Client: The target is an antibiotic biosynthesis monooxygenase from an Acidobacteriota bacterium: MKDEPNIARLWTGQTTHQEAEAYYRHVREKVIPKLKEIEGHKAAYVLCRPIGERIEFLVMTVWDSMTSIRKFAGAEAERAVVAPEAKAVLFSFDEFVRHYEILS

The starting nanobody, numbered sequentially along its chain, is: QVQLQESGGGLVEAGGSLRLSCLGSGLLSSFDWVGWFRQAPGKEREFVASIRWSDGSTNYADSVKGRFTISRDNAKNTVYLQMSSLKPEDTAVYYCAGYDIKHPAVWGQGTQVTVSS

Backbone model:
């Protein structure tokens, strides 16, 4: 059988500098543990950089298939899954994500 | 835990200058960033400027770009905020903070800056 490439799911959002820790804590304590329970989830990376008065987060999750992503995100897989707790500390965020095949 | 102490606040006329200092009780290099925030009466605390300790890169709020400069002195374990062209809108309590996003920020007690018209 041919191995299918893993899929990267990319989402960005911004916080103020003072809310950045609260957002990361939410991701570390609530989001990542739930992802680990989903069959087909492979990895999560939480990246950040300052952009002037904001902190931009890039959350990249890795999955074995779009089927596995739909277990997390539902039928409208391109729509972001953003918990109310995250919305409370986010200044702005992607309402839609991008999916990429991982070639290497 | 590192404690932060601000100094240099006071009363200054519009157009004037003031330099704030933030001294750490332990090494400021233990933080990824050290920055300044301010809070005016009845308003939320807002970001002013930050400096990344590892490489000295800086970030500024749009409202202060070109007027304020953040800097550090590693030997004195101190971060400065040089404020110039001050406006009444800059009136606030200014707080120093050390942070790394992974842990709750460490905050100083604050120093009052009052800009008279």
């Amino acid at each position: 059988m041919k191995d299918e490439p893993n899929i990267a799911r990319l989402w960005t959002g911004q916080t103020t500098h003072q809310e950045a820790e609260a957002y990361y804590r939410h991701v570390r304590e609530k989001v990542i543990p739930k992802l680990k329970e989903i069959e087909g989830h492979k990895a999560a990376y939480v990246l950040c950089r300052p952009i002037g008065e904001r902190i931009e987060f890039l959350v990249m999750t890795v999955w074995d298939s779009m089927t596995s992503i739909r277990k997390f995100a539902g039928a409208e897989a391109e729509r972001a899954v953003v918990a109310p707790e995250a919305k409370a500390v986010l200044f702005s965020f992607d309402e839609f994500v991008r999916h990429y095949e991982i070639l290497s | 835990q590192v404690q932060l102490q601000e100094s240099g606040g006071g009363l200054v006329e519009a157009g004037g200058s003031l330099r704030l200092s933030c001294l750490g009780s332990g090494l400021l290099s233990s933080f990824d960033w050290v920055g300044w925030f301010r809070q005016a009466p009845g308003k939320e605390r807002e970001f002013v400027a930050s400096i990344r300790w590892s490489d000295g890169s800086t970030n500024y709020a749009d409202s202060v770009k070109g007027r304020f400069t953040i800097s550090r002195d590693n030997a004195k374990n101190t971060v400065y905020l040089q404020m110039s062209s001050l406006k009444p809108e800059d009136t606030a309590v200014y707080y120093c903070a050390g942070y790394d996003i992974k842990h709750p920020a460490v905050w100083g007690q604050g120093t009052q800056v009052t800009v008279s018209s």

Consultant: All structures here are modeled, and the effects on binding are estimates that no experiment has tested.

Client: What does the first trial, Arg52Asn/Ile101Lys, do?

Consultant: The binder's Arg52, in CDR2, grazes target Pro50, while its Ile101, in CDR3, packs against target Ala20, Ile55 and Phe57. The pair is predicted to diminish binding sharply, leaving no reliable pose. Lysine may put a charge in a nonpolar patch, though either change could be responsible.

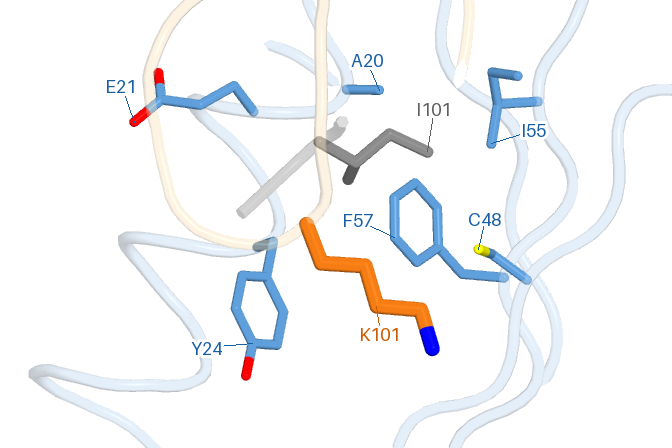
Ile101Lys near target Ala20, Ile55 and Phe57, with the old side chain gray, the new one orange and target residues blue. Here and below, any dashes link polar atoms that lie close in one sampled model; only those that persist from model to model count as bonds in the text.

Client: What about Ile101Trp/Lys102Arg?

Consultant: Next to Ile101, the binder's Lys102 rests on target Tyr24, and its backbone hydrogen-bonds to target Arg28. These changes are predicted to diminish binding greatly, with no dependable placement. Arginine keeps the charge, so tryptophan's bulk is a plausible culprit.

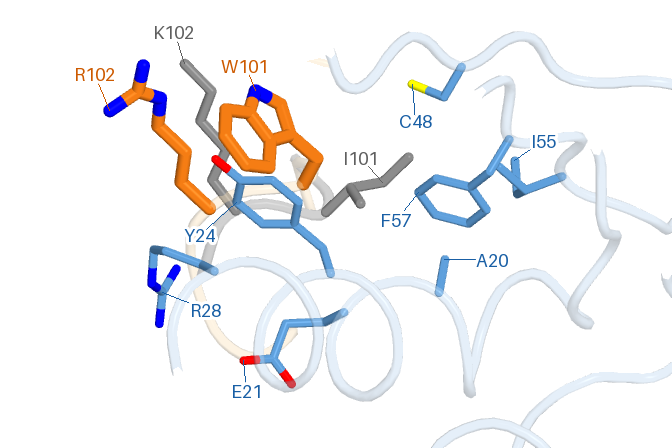
Ile101Trp/Lys102Arg with target Tyr24, Arg28, Ile55 and Phe57.

Client: And Arg52Ser/Ile101Val?

Consultant: This shortens both the arginine at the edge of target Pro50 and the isoleucine on the nonpolar patch. It is predicted to boost binding and becomes the working design. Ser52 has no stable contact, while Val101 meets target Tyr24, Cys48 and Phe57. Binder Trp33 gains target Ile55, although Lys102 loses its hydrogen bond to Arg28. Smaller side chains may let the surfaces settle together, but neither change can take the credit alone.

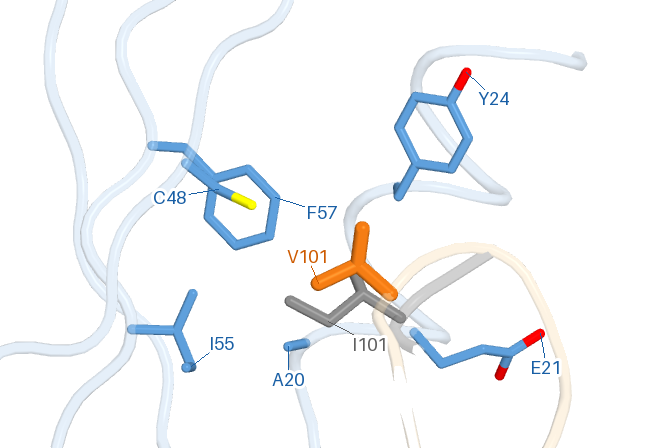
Ile101Val with target Tyr24, Cys48 and Phe57.

Client: How does Ser50Val/Pro104Ser fare?

Consultant: In the working design, Ser50 in CDR2 only brushes target His17, as Pro104 in CDR3 does target Glu21. Binding is predicted to diminish steeply, and no convincing complex forms. Such light contacts don't explain that, though proline's rigid ring may help shape the loop.

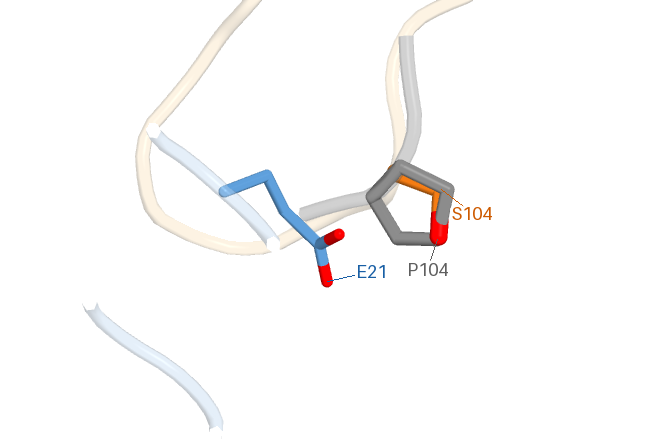
Pro104Ser beside target Glu21.

Client: What happens with Val101Thr/Pro104Ile?

Consultant: Binder Val101 lies against target Tyr24, Cys48 and Phe57, and Pro104 skims Glu21. The models predict greatly diminished binding and cannot settle on a pose. Threonine is about valine's size, but its hydroxyl may suit that patch poorly. Losing the proline could equally be the cause.

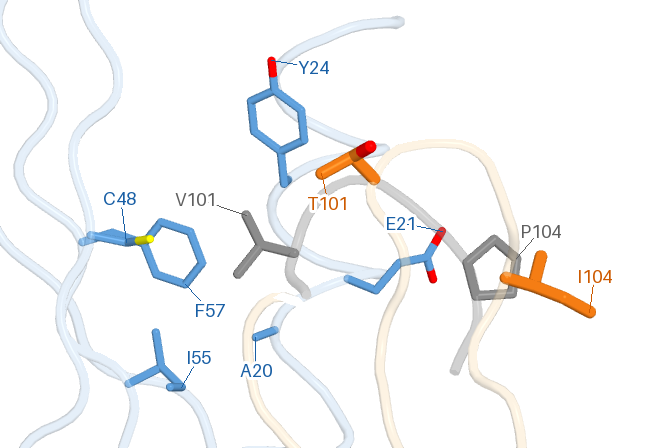
Val101Thr/Pro104Ile with target Glu21, Tyr24, Cys48 and Phe57.

Client: Where does Asn59Arg/Asp100Lys lead?

Consultant: Asn59 in CDR2 packs on target Pro50 and Gly52 and hydrogen-bonds to the Gly52 backbone. Asp100 in CDR3 just reaches target Glu21. The combination is predicted to diminish binding severely, with the placement uncertain. Lysine might seem a natural partner for Glu21, but arginine is probably too long to reproduce asparagine's close fit against the target loop.

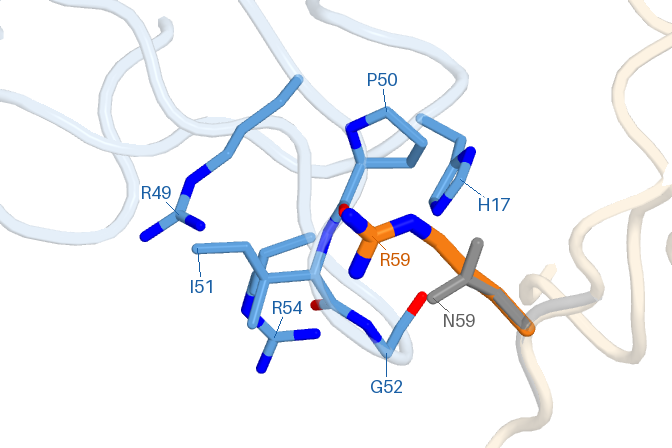
Asn59Arg near target Pro50, Ile51 and Gly52.

Client: What of Trp33Val/Lys102Met?

Consultant: Trp33 in CDR1 covers target Pro50 and Ile55, and binder Lys102 leans on Tyr24. Together the changes are predicted to diminish binding by a wide margin, and no trustworthy pose emerges. Valine probably cannot span what the broad ring covers, though the loss of lysine's charge may also count.

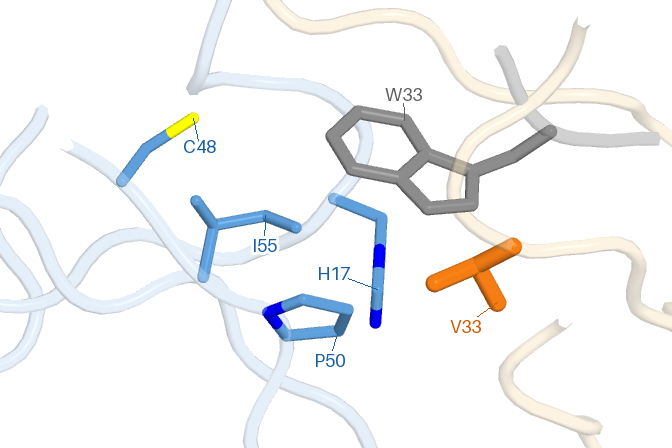
Trp33Val with target Cys48, Pro50 and Ile55.

Client: And Trp33Glu/Val34Ala?

Consultant: Binder Trp33 sits on target Pro50 and Ile55, while its neighbor Val34 has no consistent contact. Predicted binding diminishes drastically, without a credible complex. Glutamate offers a charge to a nonpolar surface, and trimming Val34 might loosen the nanobody's own core.

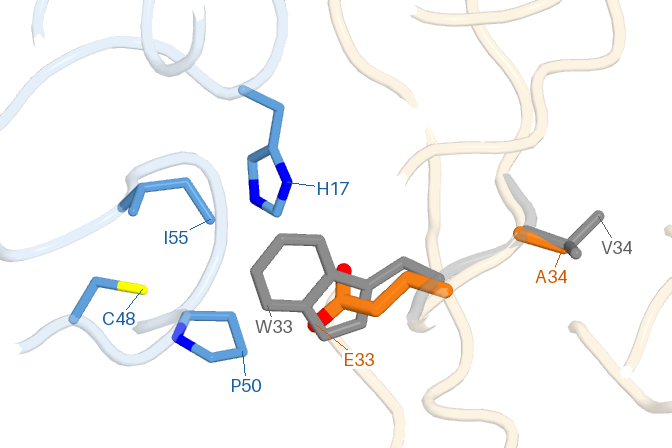
Trp33Glu/Val34Ala with target Cys48, Pro50 and Ile55.

Client: How about Ser50Thr/Val101Ala?

Consultant: Binder Ser50 grazes target His17, and Val101 touches Tyr24, Cys48 and Phe57. This pair is predicted to boost binding, so it joins the working design. Thr50 still only grazes His17, and Ala101 keeps just Phe57. Elsewhere, binder Trp33 gains target Cys48, Asn59 gains Ile51, and framework Ala61 meets Glu53. A smaller residue at 101 may let the rest of the binder sit closer, although threonine's share is unknown.

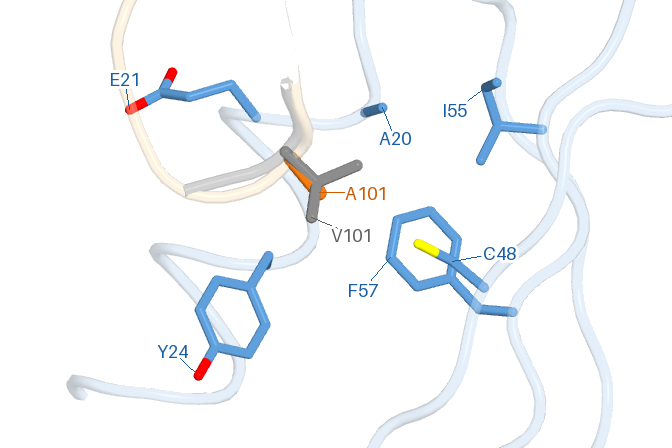
Val101Ala with target Tyr24, Cys48 and Phe57.

Client: What does Ser52Gly/Asn59Asp do?

Consultant: Binder Ser52 now brushes target Pro50. Asn59 lies along target Pro50, Ile51 and Gly52, still with its hydrogen bond. The result is a large predicted loss, with binding diminished and the pose unresolved. Aspartate has asparagine's shape but cannot donate a side-chain hydrogen bond, and it brings negative charge near target Glu53. Glycine may also slacken CDR2.

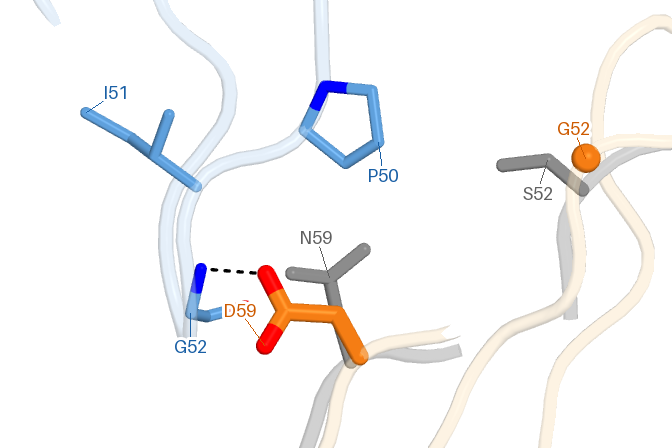
Ser52Gly/Asn59Asp with target Pro50, Ile51 and Gly52.

Client: And Trp33Tyr/Pro104Asn?

Consultant: Binder Trp33 spans target Cys48, Pro50 and Ile55, while Pro104 lightly touches Glu21. The changes are predicted to diminish binding heavily, giving no firm placement. Tyrosine's smaller, more polar ring may not suffice, but with the proline also gone, this trial cannot rule it out.

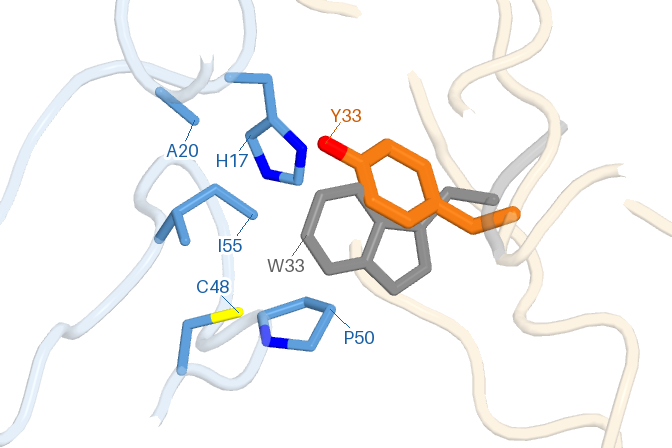
Trp33Tyr with target Cys48, Pro50 and Ile55.

Client: What comes of Asn59Asp/Tyr99Asp?

Consultant: Binder Asn59 holds the target's Pro50 to Gly52 stretch, and Tyr99 in CDR3 both packs against and hydrogen-bonds to target His17. Binding is predicted to diminish dramatically, and the models find no dependable pose. Two hydrogen bonds and an aromatic contact are probably at stake, and the added acids may be unwelcome near target Glu21 and Glu53.

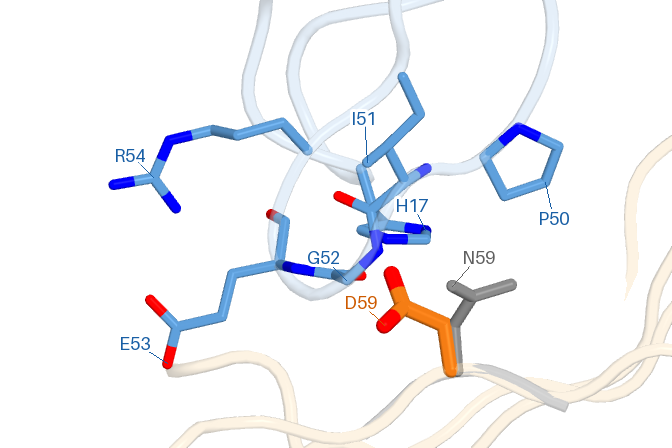
Asn59Asp near target Pro50, Gly52 and Glu53.

Client: How does Asn59Pro/Pro104Arg turn out?

Consultant: Binder Asn59 bonds to the backbone of target Gly52, and Pro104 sits at the fringe of Glu21. This trial is predicted to diminish binding strongly, with no reliable complex. Proline cannot supply that bond and may distort the binder's backbone. Any attraction between arginine and Glu21 apparently fails to compensate.

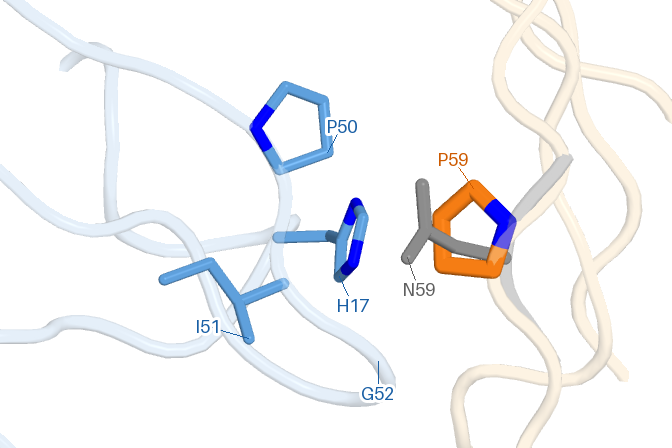
Asn59Pro with target Pro50, Ile51 and Gly52.

Client: What about Asn59Arg/Tyr99Leu?

Consultant: These replace the binder side chains that hydrogen-bond to target Gly52 and His17. The prediction is for greatly diminished binding. The nanobody adopts a different pose, with Arg59 against target Pro84 and Leu99 against Lys87. The move suggests that the original residues help specify where it docks.

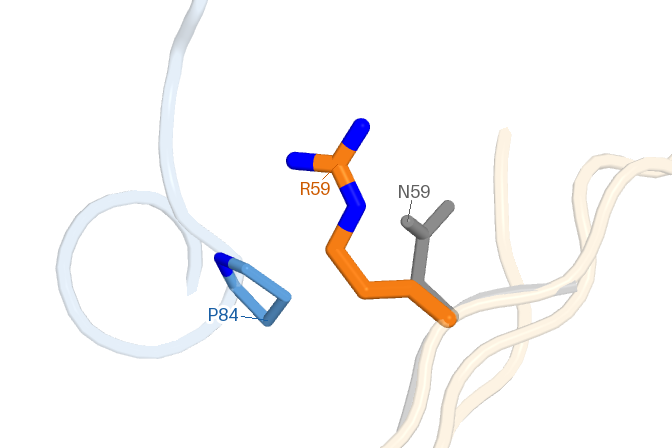
Asn59Arg with target Pro84.

Client: And Trp33Val/Thr50Asn?

Consultant: Binder Trp33 covers target Cys48, Pro50 and Ile55, and Thr50 is in slight contact with His17. The pair is predicted to diminish binding markedly, leaving the placement in doubt. Losing the large ring is the likelier reason, since every trial replacing it fares similarly.

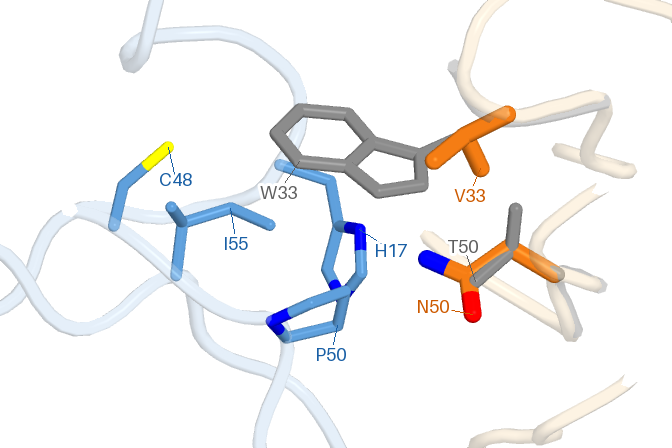
Trp33Val/Thr50Asn with target His17, Cys48, Pro50 and Ile55.

Client: What does Thr50Met/Tyr99Gln give?

Consultant: Both binder residues face target His17, Thr50 lightly and Tyr99 through packing and a hydrogen bond. A steep drop is predicted here, with diminished binding and no settled pose. Glutamine can hydrogen-bond but lacks tyrosine's ring and reach, and methionine may crowd the same spot.

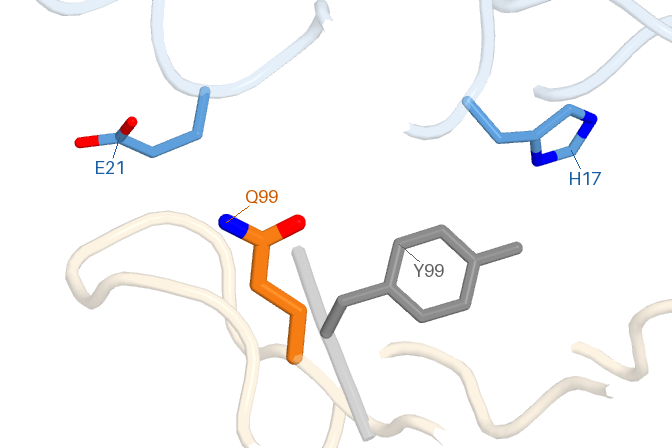
Tyr99Gln with target His17 and Glu21.

Client: Which design comes out best overall?

Consultant: The working design carrying Ser50Thr/Arg52Ser/Ile101Ala is predicted to boost binding over the start, and its interface is modeled with confidence: QVQLQESGGGLVEAGGSLRLSCLGSGLLSSFDWVGWFRQAPGKEREFVATISWSDGSTNYADSVKGRFTISRDNAKNTVYLQMSSLKPEDTAVYYCAGYDAKHPAVWGQGTQVTVSS

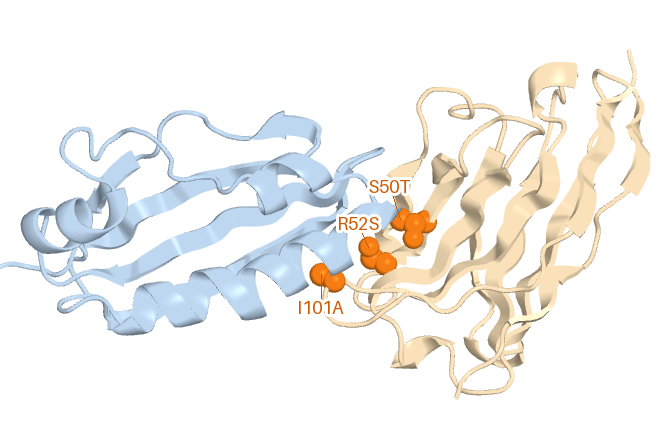
The final complex, with the target pale blue, the binder pale orange and the side chains that differ from the start as orange spheres.

Client: So what does this target want from a binder?

Consultant: The predictions favor a broad tryptophan at binder position 33 over target Cys48, Pro50 and Ile55, an asparagine at 59 bonding to the Gly52 backbone, and a tyrosine at 99 against His17. They favor a small nonpolar side chain at 101 facing Phe57, small hydroxyl-bearing residues at 50 and 52, lysine at 102 on Tyr24, and keeping proline at 104 despite its light contact.

The binder's framework also contributes in the model, though no trial varies it. Phe37 and Phe47 pack on target His17, the Arg45 backbone bonds to Gln18, and Ala61 and Asp62 meet Glu53, where Asp62 makes a backbone hydrogen bond despite the like charges.

The predictions argue against bulk or polarity at 101 and against replacing Trp33, Asn59, Tyr99 or Pro104. Because every trial pairs two changes, each of these single-position preferences remains an inference.